A binder to this bacterial rhodanese-like domain-containing protein faces a chemically mixed surface. Aliphatic and aromatic side chains lie among charged groups and exposed backbone, so the binder must cover hydrophobic patches while compensating polar groups for the water they lose. The binder here is a 122-residue nanobody. All structures and binding outcomes below come from computation, and none is a measurement.

Target sequence: MAETISRQELQEAISAGDVIVVETLRAEHFQQGHLPGAIHIQYEAIADRAGELLPDKDAQIVTYCSNTACRNCEIAANQLAAMGYTNVRKYAEGKQDWEEAGLPLEVPAAVKEATR

Starting nanobody: DVQLVESGGGLVQAGGSLRLSCAASGFTISTSAMYWGRQAPGKGREWVSGIYSGSGYTAYASSVKGRFTISRDNAKNTLYLQMNNLKPEDTALYYCARAAYDLEEGEDRLYWGQGTQVTVSS

Numbering is sequential along each chain and follows no antibody scheme. Each candidate makes one swap in the template, the best nanobody design so far.

## Candidate 1: Y35I

Tyr35 in CDR1 rests against target Leu53 and Pro55 and hydrogen-bonds to the Leu53 backbone. Predicted binding with Y35I worsens sharply. Isoleucine only grazes target Glu52, suggesting that a short, branched side chain cannot stand in for the ring.

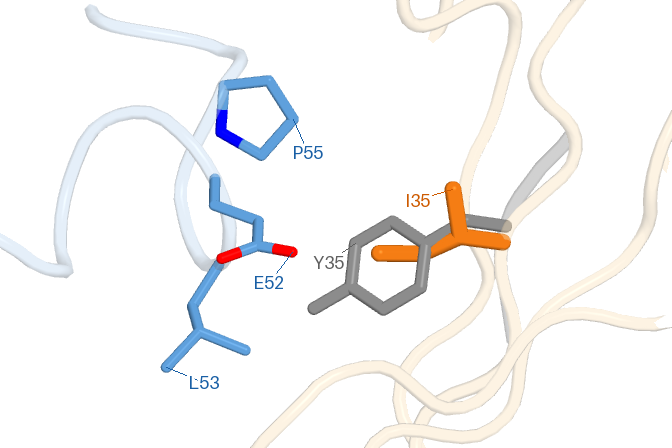
Y35I beside target Glu52, Leu53 and Pro55, with the old side chain gray, the new one orange and target residues blue. Throughout, dashed lines are the polar contacts of just the one model drawn; the text follows the consensus of the predictions, so the two can differ.

## Candidate 2: R109E

Arg109 in CDR3 lies against target Arg49, pairing two positive charges. Once R109E is introduced, the nanobody is predicted to become a weaker binder. Glutamate forms a salt bridge with that arginine, so the contacts do not explain the loss.

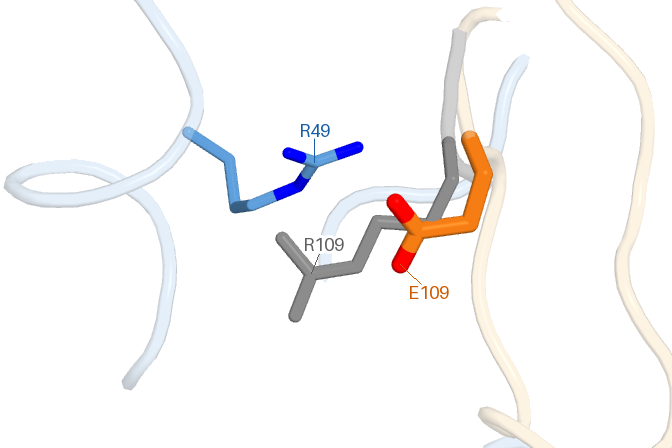
R109E beside target Arg49.

## Candidate 3: Y52M

Tyr52 in CDR2 covers target Ile20 and Ile39 and hydrogen-bonds to the Leu53 backbone. The computed outcome of Y52M is a loss of binding. Of these partners methionine keeps only Ile20, and new CDR3 contacts apparently fail to compensate.

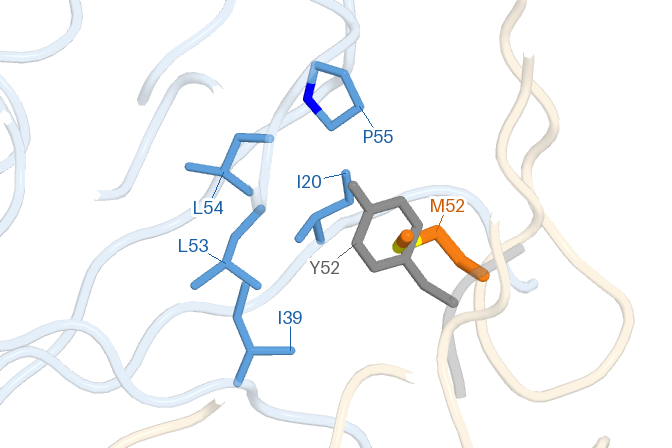
Y52M near target Ile20, Ile39 and Leu53.

## Candidate 4: A99Y

Ala99 in CDR3 scarcely reaches target Leu53. The modelled interface with A99Y is worse than the template's. Tyrosine meets target Ile39 and Leu53 and bonds to the His40 backbone, but binder Ser55 and Asp108 each lose a contact, so its bulk may disturb the wider fit.

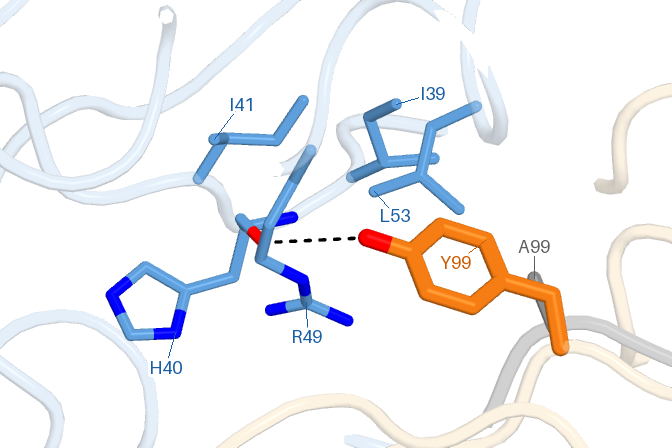
A99Y near target Ile39, His40 and Leu53.

## Candidate 5: S53H

Ser53 in CDR2 hydrogen-bonds to the backbone of target Gly37. Carrying S53H, the nanobody is expected to bind more loosely. Histidine leans on that glycine, while binder Tyr35 and Tyr52 lose some packing, perhaps because the site has little room for a ring.

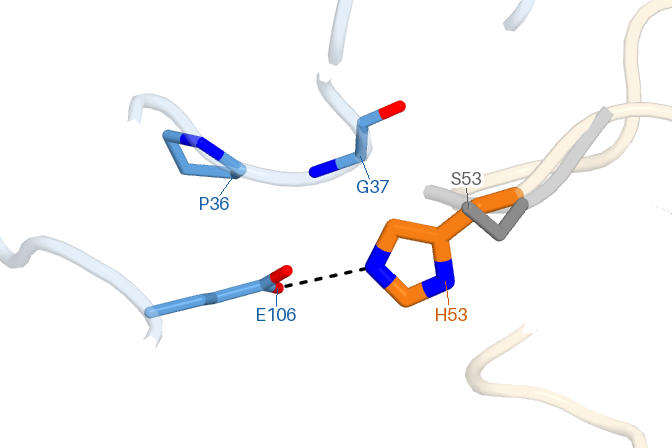
S53H near target Pro36, Gly37 and Glu106.

## Candidate 6: Y35A

This swap removes the Tyr35 ring from target Leu53 and Pro55, along with its hydrogen bond. With Y35A, the modelled complex seems more loosely bound. Alanine makes no lasting contact, which again points to the ring, although the contacts leave unclear why isoleucine fares worse.

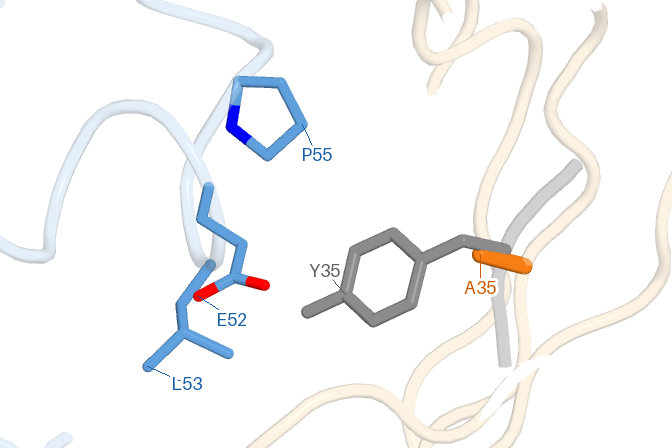
Y35A beside target Glu52, Leu53 and Pro55.

## Candidate 7: L110N

Leu110 in CDR3 sits against target Glu52 and Leu53. Predicted binding with L110N worsens greatly. No reliable bound arrangement emerges, so new contacts cannot be assigned. A polar amide is plausibly a poor substitute for leucine on this helix.

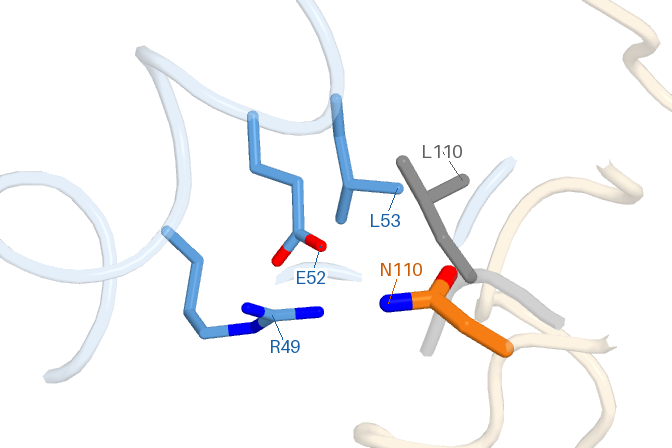
L110N laid onto the template's pose, near target Arg49, Glu52 and Leu53.

## Candidate 8: Y52A

Binder Tyr52 links target Ile20, Ile39 and the Leu53 backbone. Once Y52A is introduced, the nanobody becomes a far weaker binder in the prediction. Its placement turns uncertain, probably because a methyl group cannot supply even the partial packing that methionine does.

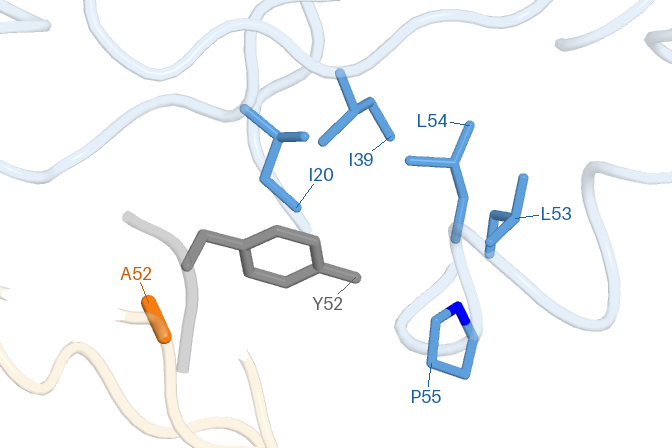
Y52A near target Ile20, Ile39 and Leu53.

## Candidate 9: L110A

This swap shortens Leu110, which touches target Glu52 and Leu53, while keeping it nonpolar. The computed outcome of L110A is a large loss of binding. As with asparagine, the complex has no dependable geometry, suggesting that the position needs bulk as well as hydrophobicity.

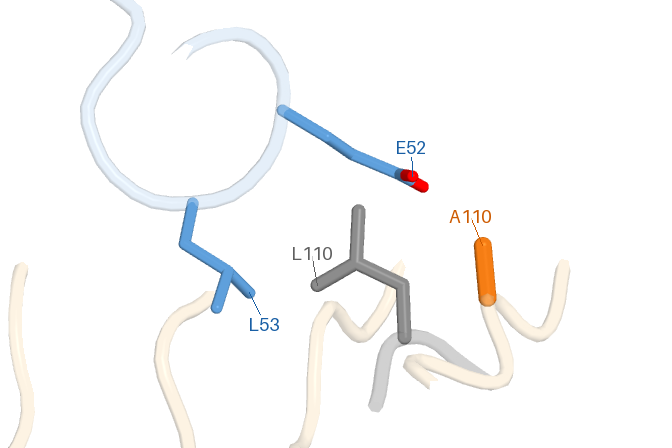
L110A beside target Glu52 and Leu53.

## Candidate 10: L103F

Leu103 in CDR3 brushes target Gln31 and Val111. The modelled interface with L103F is about as good as the template's, and the swap is not kept. Phenylalanine spreads over target Gln31, Pro108, Ala109 and Ala110, but this extra contact apparently adds little.

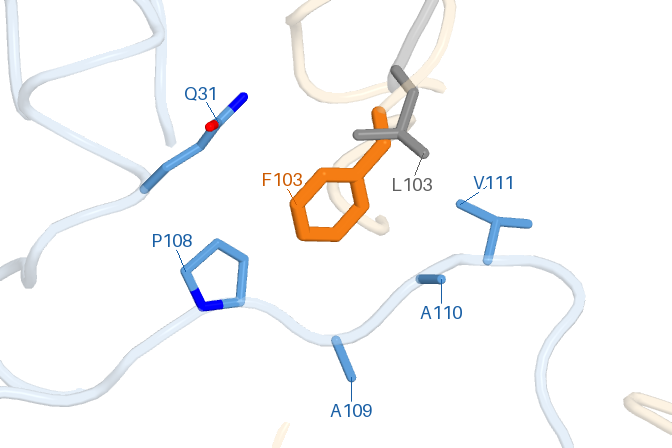
L103F near target Gln31 and Pro108 through Val111.

## Candidate 11: L103E

A charge now replaces Leu103, with its faint contact to target Gln31 and Val111. Carrying L103E, the nanobody is expected to bind much as before. Glutamate finds no steady partner, so the position seems peripheral. The starting design remains the template.

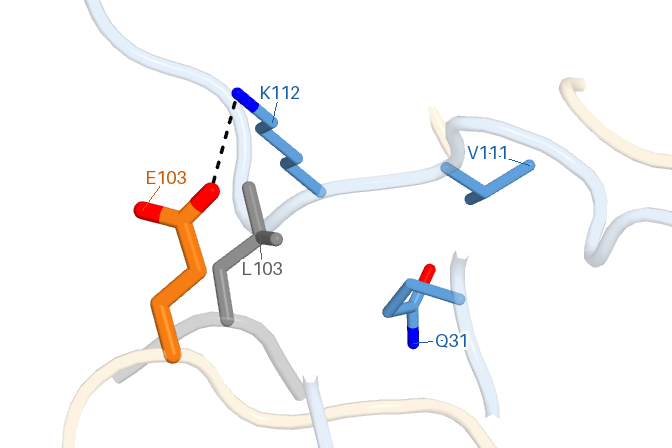
L103E near target Gln31, Val111 and Lys112.

## Candidate 12: Y35F

Binder Tyr35, lying on target Leu53 and Pro55, loses the hydroxyl that bonds to the Leu53 backbone. With Y35F, the modelled complex seems more tightly bound, and this design becomes the template. Phenylalanine keeps both packing partners, while CDR3 gains contacts with target Ile39 and His40. Read alongside isoleucine and alanine, this suggests that the ring is what matters, and that the hydroxyl's bond may not repay the cost of removing it from water.

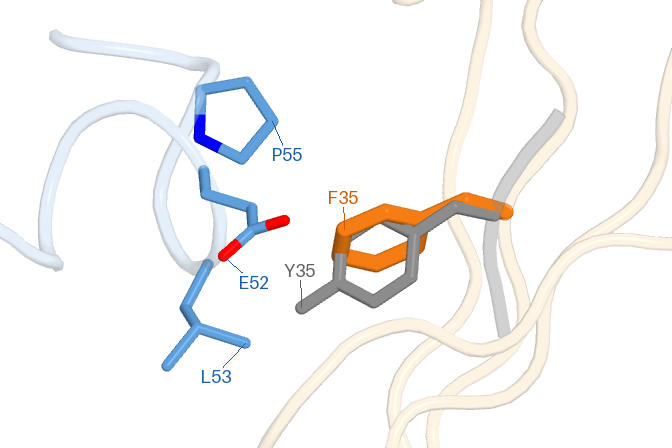
Y35F beside target Glu52, Leu53 and Pro55.

## Candidate 13: D102Y

Asp102 in CDR3 has only glancing contact with target Val111. Predicted binding with D102Y worsens sharply. The nanobody shifts as tyrosine settles on target Ala27, Phe30, Gln31 and His40. Binder Tyr101 loses its packing against the latter two, so the neighbouring rings probably compete for one patch.

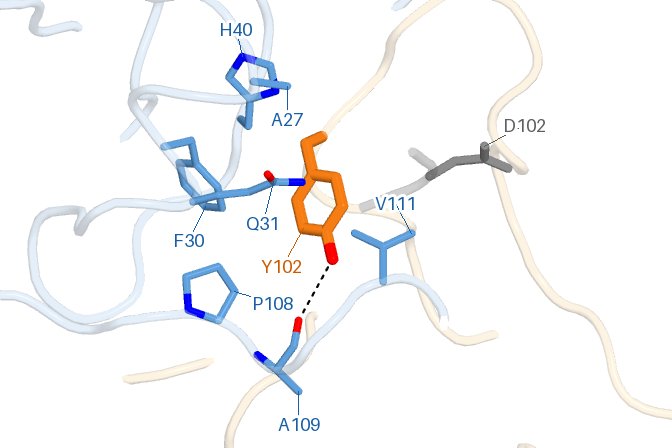
D102Y near target Ala27, Phe30, Gln31 and His40, with the old binder laid onto the new pose.

## Candidate 14: Y101W

Tyr101 in CDR3 contacts target Phe30, Gln31 and His40 and shares a backbone hydrogen bond with Val111. Once Y101W is introduced, the nanobody is predicted to become a tighter binder, making Y35F/Y101W the template. Tryptophan retains the packing, extends it to target Ala27 and Pro108, and hydrogen-bonds to His40. The broader indole likely fills this patch well enough to outweigh the backbone bonds lost here and elsewhere.

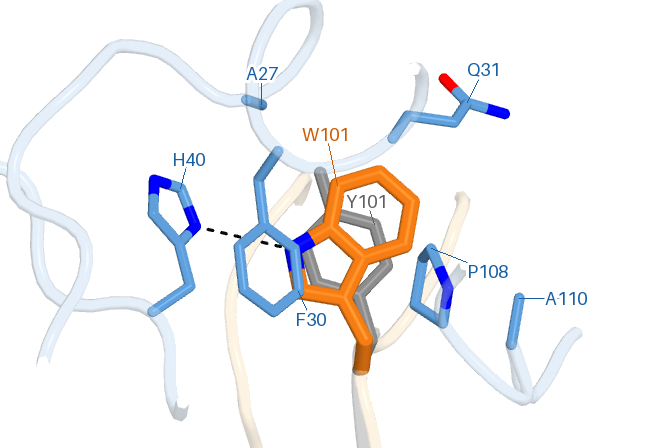
Y101W near target Ala27, Phe30, Gln31, His40 and Pro108.

## Candidate 15: Y57L

Tyr57 in CDR2 spans target Gly17 through Ile20, Ala59 and Gln60, hydrogen-bonding to the Gln60 backbone. The computed outcome of Y57L is a large loss of binding. Leucine reaches only target Asp18, Val19 and Ile20, and seems too short to bridge the two segments.

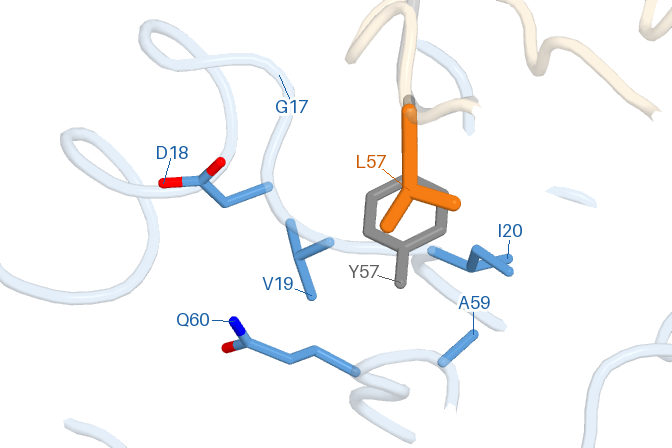
Y57L near target Gly17 through Ile20, Ala59 and Gln60.

## Candidate 16: S55G

In this template, Ser55 in CDR2 touches target Ile14 and bonds to its backbone. The modelled interface with S55G roughly equals the template's, and serine stays. Glycine bonds to the same residue through its own backbone, so the side chain appears dispensable.

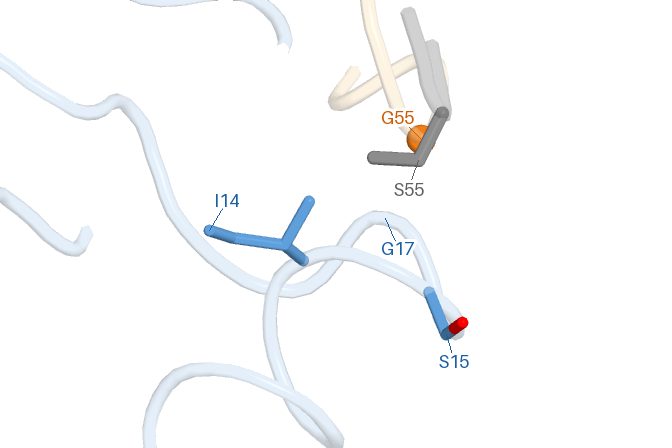
S55G near target Ile14, Ser15 and Gly17.

## Candidate 17: Y57E

Glutamate replaces the Tyr57 ring that joins target Gly17 through Ile20 to Ala59 and Gln60. Carrying Y57E, the nanobody is expected to bind far more loosely. It cannot be placed reliably. Loss of the ring is the likely cause, as with leucine, perhaps compounded by negative charge near target Asp18.

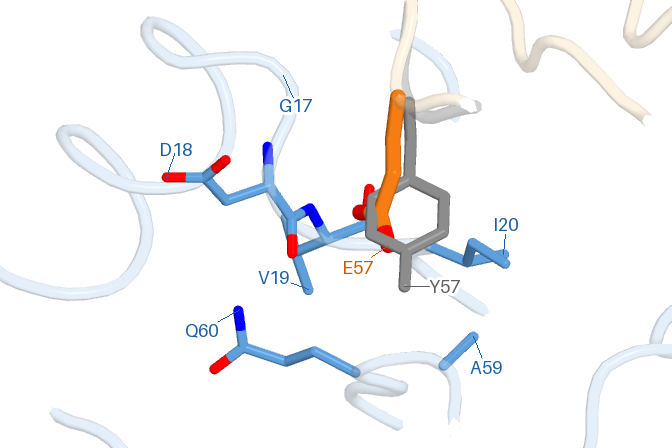
Y57E near target Asp18, Ile20, Ala59 and Gln60.

## Candidate 18: S53A

Binder Ser53 gives up the hydroxyl that bonds to the backbone of target Gly37. With S53A, the modelled complex seems more tightly bound, and the swap joins the template. Alanine merely skims that glycine, so the contacts do not account for the gain. Given the histidine result, a small residue with no polar group to desolvate may suit the space.

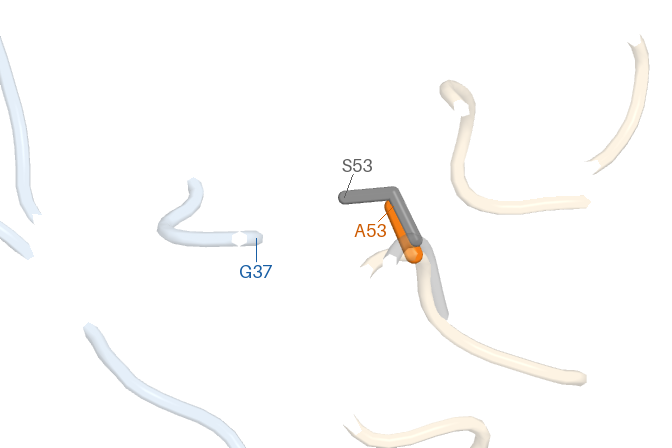
S53A beside target Gly37.

## Candidate 19: S55V

Binder Ser55 now only grazes target Ile14, Ala16 and Gly17. Predicted binding with S55V holds, leaving the template unchanged. Valine rests on target Ser15 and Gly17 without evident benefit, consistent with a tolerant position.

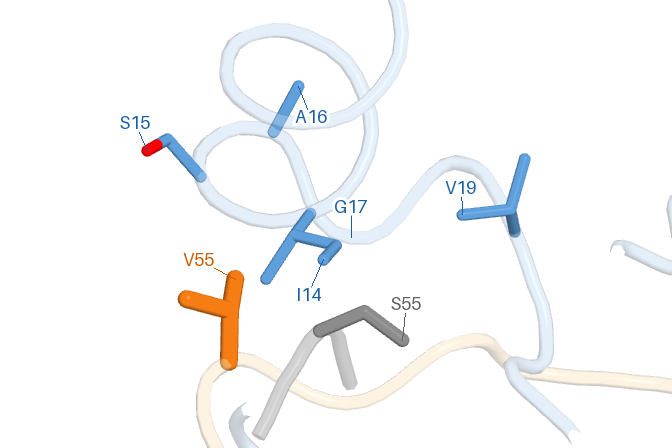
S55V near target Ile14 through Gly17 and Val19.

## What the predictions favor

The best design is Y35F/S53A/Y101W, which has a confidently modelled interface and is predicted to bind far better than the starting nanobody.

Final sequence: DVQLVESGGGLVQAGGSLRLSCAASGFTISTSAMFWGRQAPGKGREWVSGIYAGSGYTAYASSVKGRFTISRDNAKNTLYLQMNNLKPEDTALYYCARAAWDLEEGEDRLYWGQGTQVTVSS

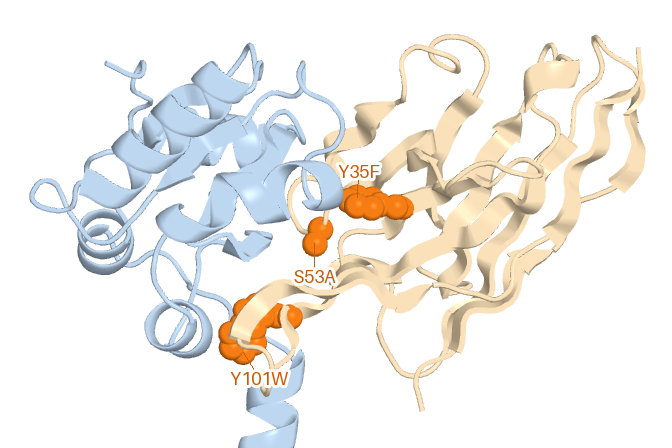
The final complex, with the target pale blue, the binder pale orange and the Y35F/S53A/Y101W side chains as orange spheres.

The predictions favor an interface carried by aromatic rings, each matched to its patch. Binder position 35 prefers phenylalanine against target Leu53 and Pro55, and position 101 prefers tryptophan across target Phe30, Gln31 and His40. Binder positions 52 and 57 do best with tyrosine, which both packs around target Ile20 and bonds to exposed backbone. Leucine is favored at binder position 110, beside target Glu52, and alanine at position 53. Binder positions 55 and 103 tolerate the swaps tried without rewarding them.

The same predictions argue against replacing the rings at binder positions 35, 52 and 57 with nonaromatic side chains, making Leu110 smaller or polar, adding rings at 53, 99 or 102, and reversing the charge at 109. An added salt bridge or hydrogen bond does not by itself improve modelled binding here. This target appears to want well-fitted rings, with neighbours small enough to leave them in place.